# A nanobody against a DUF4426 domain-containing protein

The surface that the nanobody covered on its target, a DUF4426 domain-containing protein from an unclassified Photobacterium, combined a set of β-strands with a neighbouring helical stretch. Both displayed aromatic and aliphatic side chains, interspersed with polar and acidic ones. All complexes here were modelled, so structures and binding outcomes alike were predictions rather than measurements.

Target sequence: MKQLLVALIVLCSMSFPVSAEQLKNIGELEVHYSTFPSTFLTPDVAKTYRIQRSRYSALINVTVLDTSAEGKPAVAALVKGTARNLIGNQKDLNFREIREGDAIYYIAELTHANEERFRFNIDVSRQSTNGNIQFEQTYFSE

Starting nanobody: DVQLQESGGGLVQAGGSLRLSCAASGSLDSMLAVGWWRQAPGKEREFVARIFMGVLTNLADSVKGRFTISIDSAENTLALQMNRLKPEDTAVYYCFASQDREYWGQGTQVTVSS

Computed backbone of the complex, before any changes:
Amino acid sequence: MKQLLVALIVLCSMSFPVSAEQLKNIGELEVHYSTFPSTFLTPDVAKTYRIQRSRYSALINVTVLDTSAEGKPAVAALVKGTARNLIGNQKDLNFREIREGDAIYYIAELTHANEERFRFNIDVSRQSTNGNIQFEQTYFSE
Amino acid sequence: DVQLQESGGGLVQAGGSLRLSCAASGSLDSMLAVGWWRQAPGKEREFVARIFMGVLTNLADSVKGRFTISIDSAENTLALQMNRLKPEDTAVYYCFASQDREYWGQGTQVTVSS
Repeated sequence: MKQLLVALIVLCSMSFPVSAEQLKNIGELEVHYSTFPSTFLTPDVAKTYRIQRSRYSALINVTVLDTSAEGKPAVAALVKGTARNLIGNQKDLNFREIREGDAIYYIAELTHANEERFRFNIDVSRQSTNGNIQFEQTYFSE
Repeated sequence: DVQLQESGGGLVQAGGSLRLSCAASGSLDSMLAVGWWRQAPGKEREFVARIFMGVLTNLADSVKGRFTISIDSAENTLALQMNRLKPEDTAVYYCFASQDREYWGQGTQVTVSS
């Protein structure tokens, strides 16, 4: 009974290949980041934003919130970064700003091979506040 | 134009649960964002939850861990599961969708009694 319930929970979790949203506080900024396959976008959304849907590409999202203001509003920031694979090849991340109402999303596309692991190094700065986000992600194309 | 219609509101005791649903006349999967806002009497409309690009979810801090937002693509409906409700969750809840402009539902009343 308990083993069946645990297996069921694990199985349900494995059906969501989007990486869990991560959070890092950088001074007054609350920075949220995540990554997901580009194939999770519907064709209509991908076409509208000129994002190539491919099993060989993923998206990285960064959102920056200002905790010093009431309601933690989204704020514009400079978001720059790289992704380096295990053999040392480095790719620059080109973040685009997409606004929806008061929300601000920074989206970058990353091409990858099957089972390619990247270490990410992303700098976030706004006014006098600067910080860095580092994480790893393995991508699958099959 | 997209029309949105909420349902599932009502009266519930504190600690209870409700599931709101929003039916749409246009495809929710084609929207940049879909979500829920709420407005308590005498207050401004406030953000509750959003799904951006069909993938990225955001919830207001006041509801994190208690509310869940989801899209049912087959039924073309947006849902808000509200658990462990508190009196301060009492409000009119509005469905919204964003594409070339914002579309809003008429709202559904949620009342949480202590």

Residues were numbered sequentially along each chain, not by an antibody scheme. Each trial made one or more replacements in the parent, the best design up to that point.

## CDR2 on the strands, CDR1 beside it

Trial 1 made S30N+L32I+L56D. In the binder's CDR1, Ser30 had rested against target Asp44, and Leu32 against target Tyr49 and Glu100. In CDR2, Leu56 had lain on the target's strand residues Phe36, Asn61 and Tyr105. The predicted verdict on binding was strongly unfavorable, and the parent was kept. The variant could not be placed reliably on the target. Burying a charged aspartate among aromatic rings was a plausible cause, but the three replacements could not be judged separately.

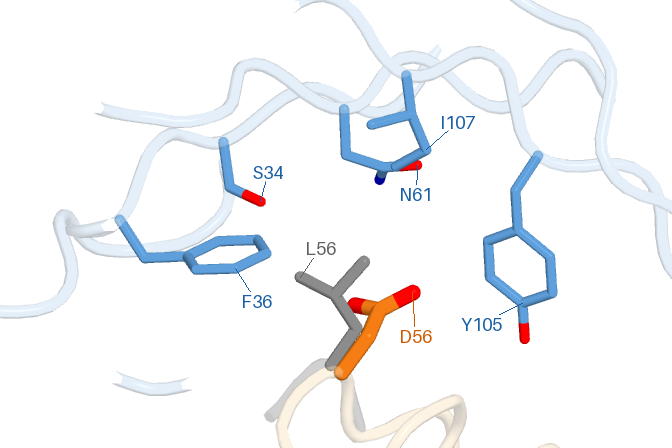
L56D, with the variant laid onto the parent's pose near target Phe36, Asn61 and Tyr105, showing the old side chain in gray, the new one in orange and target residues in blue. The close-ups each come from a single predicted structure, whose polar contacts are dashed; a bond that most other predictions lack is treated as absent in the text.

Trial 2 made R50M in CDR2, where the arginine had formed a salt bridge with target Glu100. In terms of predicted binding, this was a large step backward from the parent. No dependable binding arrangement emerged. Methionine kept much of the arginine's length but lacked its charged, hydrogen-bonding tip, which probably suited the surroundings of the glutamate.

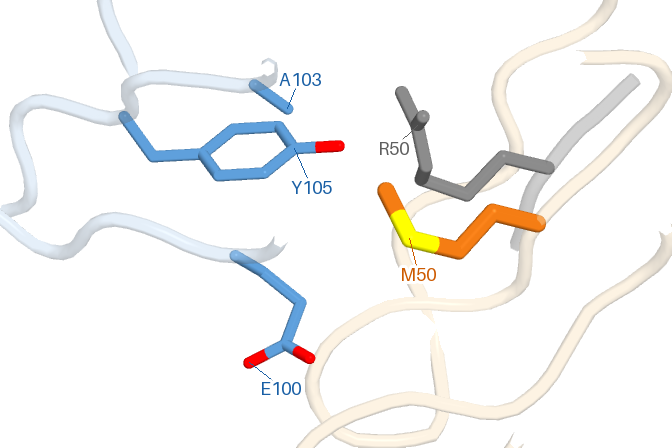
R50M beside target Glu100, Ala103 and Tyr105.

Trial 3 made L56F, replacing the binder leucine that had contacted target Phe36, Asn61 and Tyr105. Under this replacement the interface was predicted to become much weaker. Of those partners, the phenylalanine kept only Phe36, and target Glu100 lost both its contact with binder Leu32 and its salt bridge with binder Arg50. The larger, rigid ring apparently could not settle where the branched leucine had fitted. The starting design remained the parent.

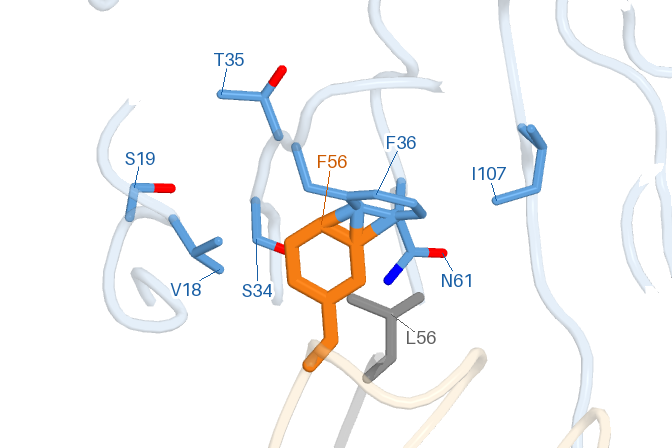
L56F among target Ser34, Phe36, Asn61 and Ile107.

Trial 4 made N58T in CDR2, where the asparagine had formed a hydrogen bond to target Tyr105. The computed change in binding was an increase, and N58T was carried forward. The threonine only grazed that tyrosine, so the contacts did not explain the gain. A hydrogen bond has to repay the cost of stripping water from both partners, and this one may have been worth little.

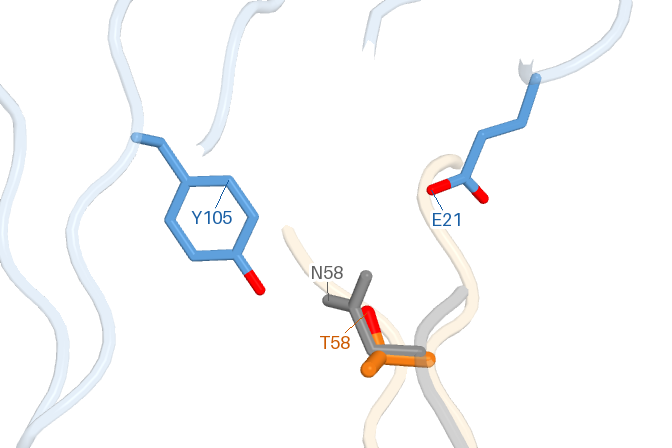
N58T with target Glu21 and Tyr105.

## CDR1 along the helical stretch, and the neighbouring loops

Trial 5 made D29Q in CDR1. The aspartate had leaned on target Thr42, in a loop, and made a backbone hydrogen bond to it. The variant showed improved predicted binding and became the parent. The glutamine merely brushed target Thr42 and Val45, but other contacts were redistributed: binder Leu32 reached target Thr48, and binder Phe52 reached target Tyr49. Meanwhile target Glu100 lost its salt bridge with binder Arg50 and its packing with binder Leu32 and Ser98. Removing a negative charge near the acidic target Asp44 may have let the binder sit better against the helical stretch.

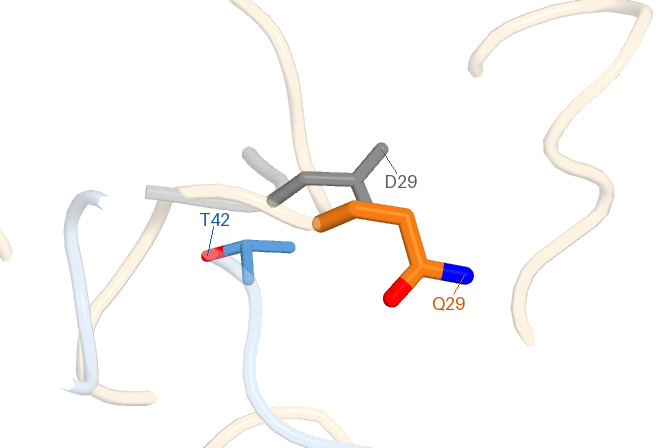
D29Q next to target Thr42.

Trial 6 made L32K+T57I+S98T, one replacement in each CDR. Binder Leu32 had lain against target Thr48 and Tyr49, binder Thr57 had scarcely reached target Glu21, and binder Ser98 had hydrogen-bonded to target Glu100. Once these replacements were made, the modelled interaction was strengthened, and all three passed into the parent. The lysine kept the leucine's partners, as its long hydrocarbon stem allowed, and the isoleucine stayed peripheral. The threonine kept the hydrogen bond and added packing against the glutamate. That packing, or a positive charge near an acidic surface, could have helped, but no single replacement could be credited.

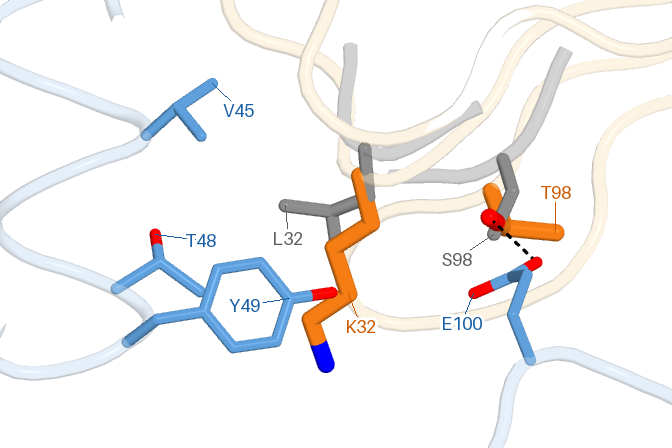
L32K and S98T with target Val45, Thr48, Tyr49 and Glu100.

Trial 7 made S30A in CDR1, where the serine by now both touched target Asp44 and hydrogen-bonded to it. For S30A, the predicted binding verdict was neutral, and the parent kept its serine. The alanine retained the contact without the hydrogen bond, suggesting that the hydroxyl contributed little and that a small side chain was enough.

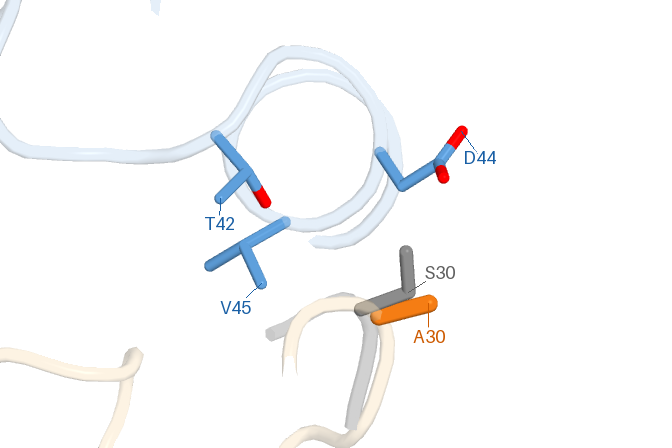
S30A near target Thr42, Asp44 and Val45.

## The patches around target Phe36, Asp44 and Tyr105

Trial 8 made L56F in the updated parent, whose leucine still sat against target Phe36, Asn61 and Tyr105. In terms of computed binding, it fell far behind the parent. The ring contacted target Phe36, Asn61 and Ile107 but gave up Tyr105. Binder Val55 gained contact with target Leu41, and binder Asp61 with target Lys72, while CDR1 lost its hydrogen bonds to target Thr42 and Asp44 and its packing on the latter. Accommodating the ring seemed to disturb distant parts of the interface, as in trial 3.

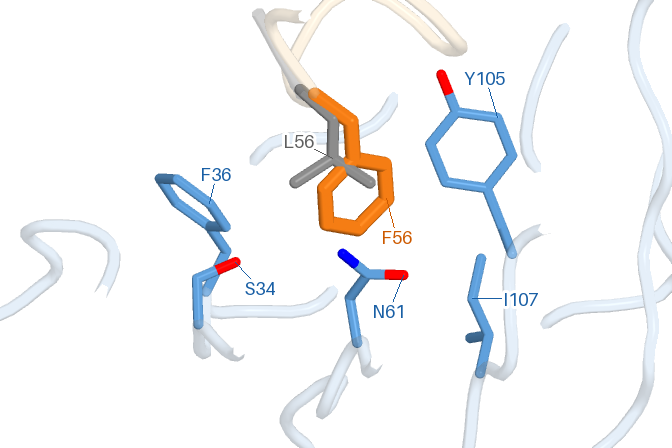
L56F with target Phe36, Asn61, Tyr105 and Ile107.

Trial 9 made L56Y, replacing the same leucine on the same strand patch. Under L56Y the interface was expected to weaken greatly, and the variant was set aside. The tyrosine kept all the leucine's partners and added target Ile107, which binder Met53 also reached, while binder Ser30 lost its packing against target Asp44. A longer list of neighbours did not ensure a better fit, and the ring was probably too bulky for the site.

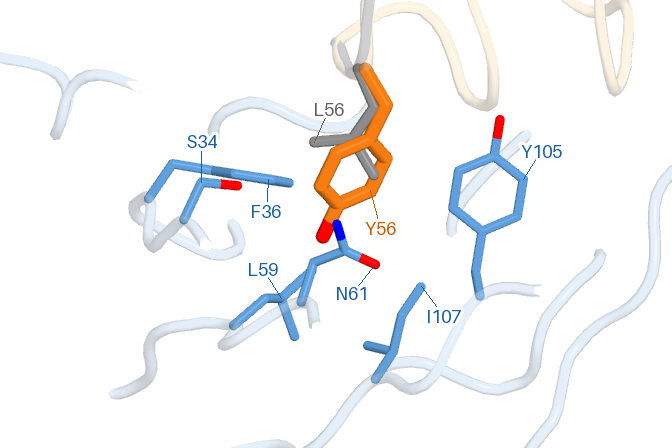
L56Y with target Phe36, Leu59, Asn61, Tyr105 and Ile107.

Trial 10 made S30Y at the CDR1 serine that had touched and hydrogen-bonded to target Asp44. The predicted change in binding was a decrease, so the serine stayed. The tyrosine lay against target Thr42 and Asp44 without the hydrogen bond. Since alanine had lost that bond at no evident cost, bulk was the likelier problem.

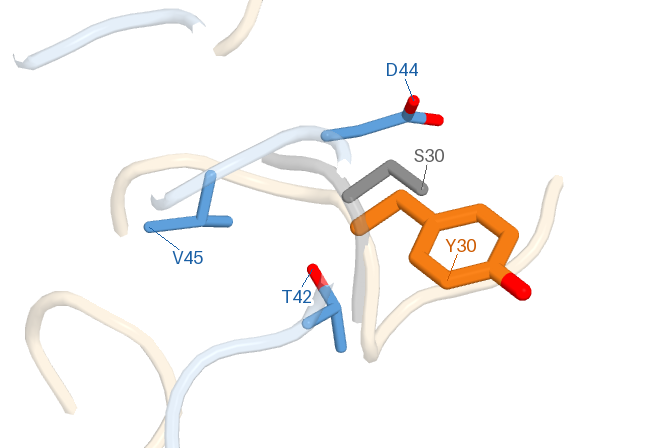
S30Y near target Thr42, Asp44 and Val45.

Trial 11 made R50T in CDR2. In this parent the arginine had only glancing contact with target Glu100, Ala103 and Tyr105. The variant showed sharply reduced binding in the prediction and was dropped. The threonine just skimmed target Tyr105, binder Lys32 lost its packing with target Tyr49, and binder Thr98 lost its packing with target Glu100. Together with R50M, this suggested that the arginine mattered even without a salt bridge, perhaps through longer-range attraction or by supporting the adjacent loops.

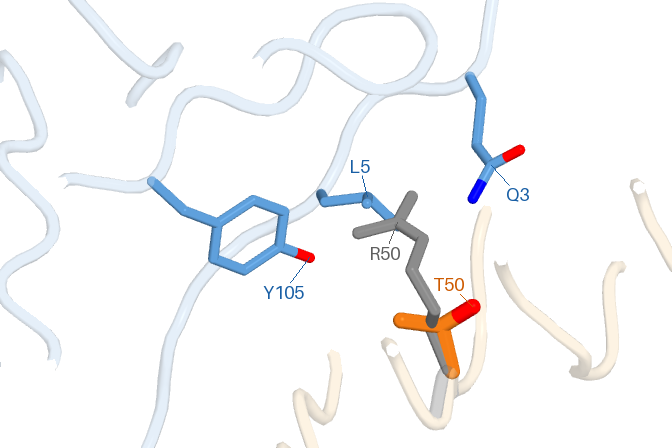
R50T, with the parent laid onto the variant's pose, near target Gln3, Leu5 and Tyr105.

Trial 12 made L56W at the binder leucine that had rested on target Phe36, Asn61 and Tyr105. Once tryptophan was introduced, the predicted interaction was severely undermined, and the leucine was retained. The indole hydrogen-bonded to target Ser34 and touched target Phe36, Leu59, Asn61 and Ile107, but no longer Tyr105. Binder Val55 also gained contact with target Leu41. With phenylalanine, tyrosine and tryptophan all faring poorly, the site appeared to select for leucine's size and shape over a larger hydrophobic surface.

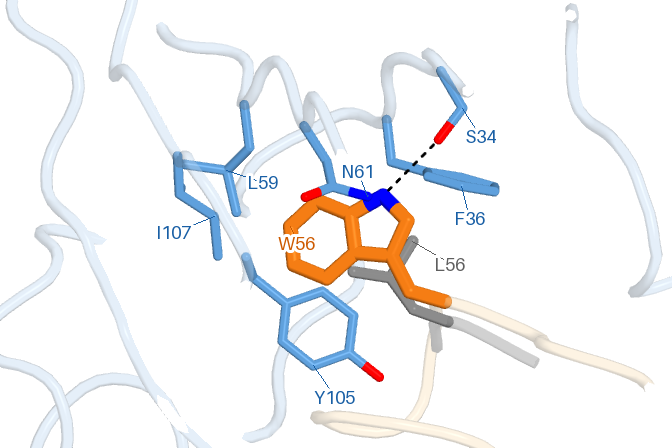
L56W with target Ser34, Phe36, Leu59, Asn61, Tyr105 and Ile107.

## The surface from target Tyr49 to Glu100, and the rim

Trial 13 made F52W in CDR2. The phenylalanine had spanned the target's helical Tyr49 and its strand residues Ile98, Glu100 and Tyr105. The computed verdict on binding was unfavorable, and the parent stood. The tryptophan kept those partners, reached target Ile107 and added a hydrogen bond to target Tyr49. These contacts did not account for the decline, although the larger ring may have fitted with some strain.

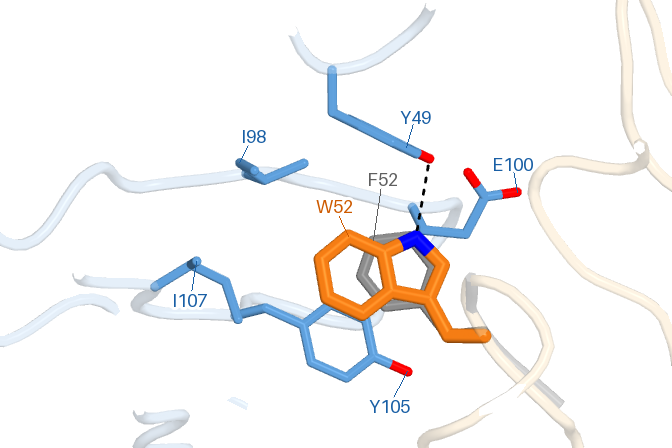
F52W among target Tyr49, Ile98, Glu100, Tyr105 and Ile107.

Trial 14 made I57K in CDR2, where the isoleucine had made only faint contact with target Glu21. In terms of predicted binding, it was neither a gain nor a loss, and it was not adopted. The lysine was just as marginal and formed no salt bridge with the glutamate. In CDR1, Gln29 lost its backbone hydrogen bond to target Thr42, while binder Ser30 switched its hydrogen bond from target Asp44 to Thr42. Binder position 57 probably lay too far out on the rim for its side chain to matter much.

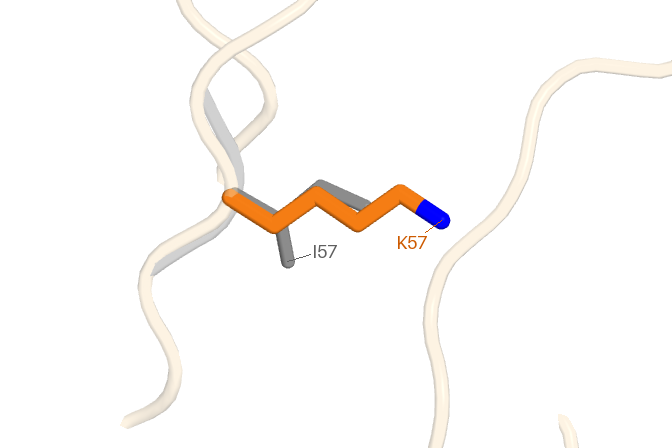
I57K, with no target residue close enough to be drawn.

Trial 15 made T98Y in CDR3, where the threonine had both nestled against and hydrogen-bonded to target Glu100. Under T98Y the modelled interface became far weaker, and the threonine was kept. The tyrosine still touched the glutamate but lost the hydrogen bond, and the CDR1 hydrogen bonds rearranged as in trial 14. Because that rearrangement had been tolerated before, the likelier cause was local: a large ring holding its hydroxyl too far out to replace threonine's.

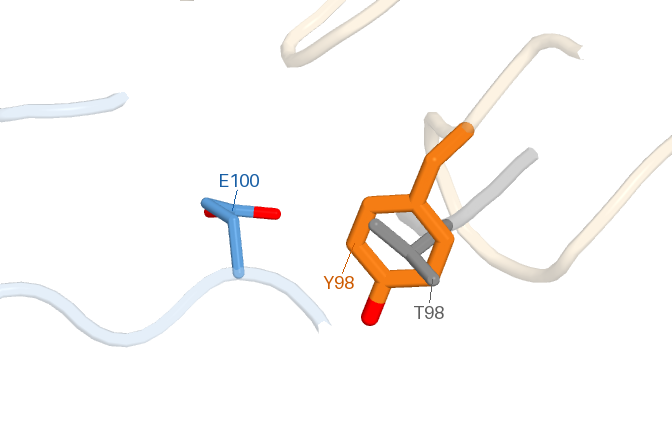
T98Y beside target Glu100.

Trial 16 made M53L in CDR2, where the methionine had been tucked against target Leu41, Val45 and Tyr49. Once this replacement was made, the interaction was predicted to be greatly undermined, and the parent was unchanged. The leucine met the same residues, but the binder shifted on the target, and its Lys32 lost contact with target Thr48. The flexible, unbranched methionine probably followed this hydrophobic surface in a way that a branched side chain could not.

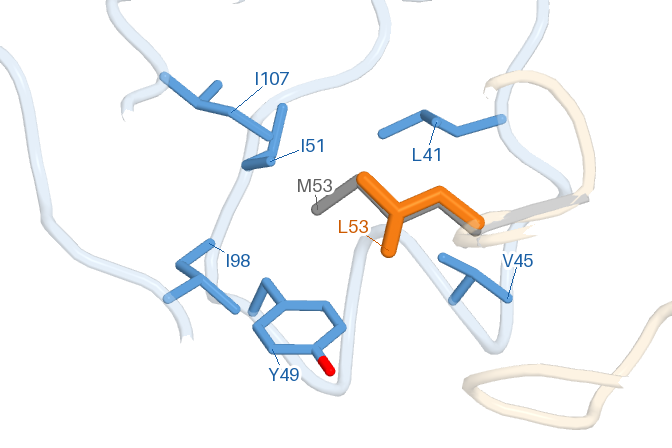
M53L with target Leu41, Val45, Tyr49, Ile51, Ile98 and Ile107.

Trial 17 made Q29L+M53W+L56R. Binder Gln29 had made a backbone hydrogen bond to target Thr42. Binder Met53 had contacted target Leu41, Val45 and Tyr49, and binder Leu56 had contacted target Phe36, Asn61 and Tyr105. The variant showed greatly reduced predicted binding and was discarded. Its placement on the target was too uncertain for contacts to be assigned. Added bulk and a buried charge at two closely fitted CDR2 positions were plausible causes, though none of the replacements was tested alone.

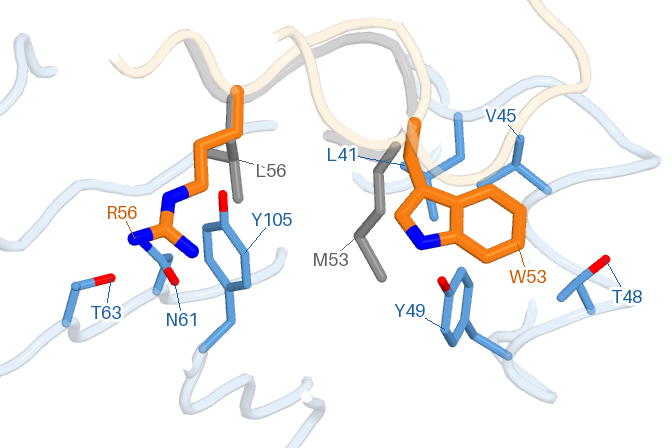
M53W and L56R, with the variant laid onto the parent's pose, near target Leu41, Val45, Tyr49, Asn61 and Tyr105.

## The interface as a whole

The best design was the one made in trial 6, carrying D29Q+L32K+T57I+N58T+S98T relative to the start. Its predicted binding was far better than that of the starting nanobody, and its interface was modelled with confidence.

Final nanobody: DVQLQESGGGLVQAGGSLRLSCAASGSLQSMKAVGWWRQAPGKEREFVARIFMGVLITLADSVKGRFTISIDSAENTLALQMNRLKPEDTAVYYCFATQDREYWGQGTQVTVSS

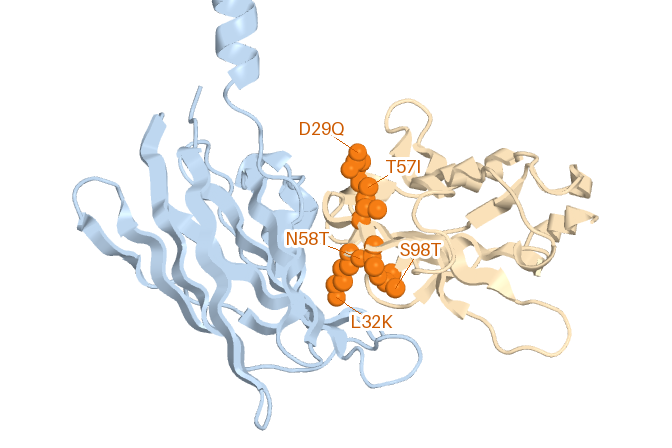
The whole final complex, with the target in pale blue, the binder in pale orange and the side chains that differ from the start as orange spheres.

The predictions favored a binder built around a closely fitted, hydrophobic CDR2. Its Phe52 bridged target Tyr49 and the strands, its flexible Met53 lay against target Leu41, Val45 and Tyr49, and its compact Leu56 sat on target Phe36, Asn61 and Tyr105. Binder Val55 extended this patch to target Phe36 and Phe40, and framework Asp61 paired with target Lys72, though neither was varied. Near target Glu100, the predictions favored arginine at binder position 50 and a small hydroxyl-bearing side chain at 98.

The room for change lay mostly around that core. On the binder, the predictions preferred glutamine to aspartate at 29, threonine to asparagine at 58 and a small residue at 30. They accepted lysine at 32 as part of a combined change and were largely indifferent between isoleucine and lysine at 57. They argued against aromatic rings at 30, 56 and 98, a larger ring at 52, branched leucine at 53 and removal of Arg50. On this target, matching the shape of the surface appeared to count for more than adding contacts.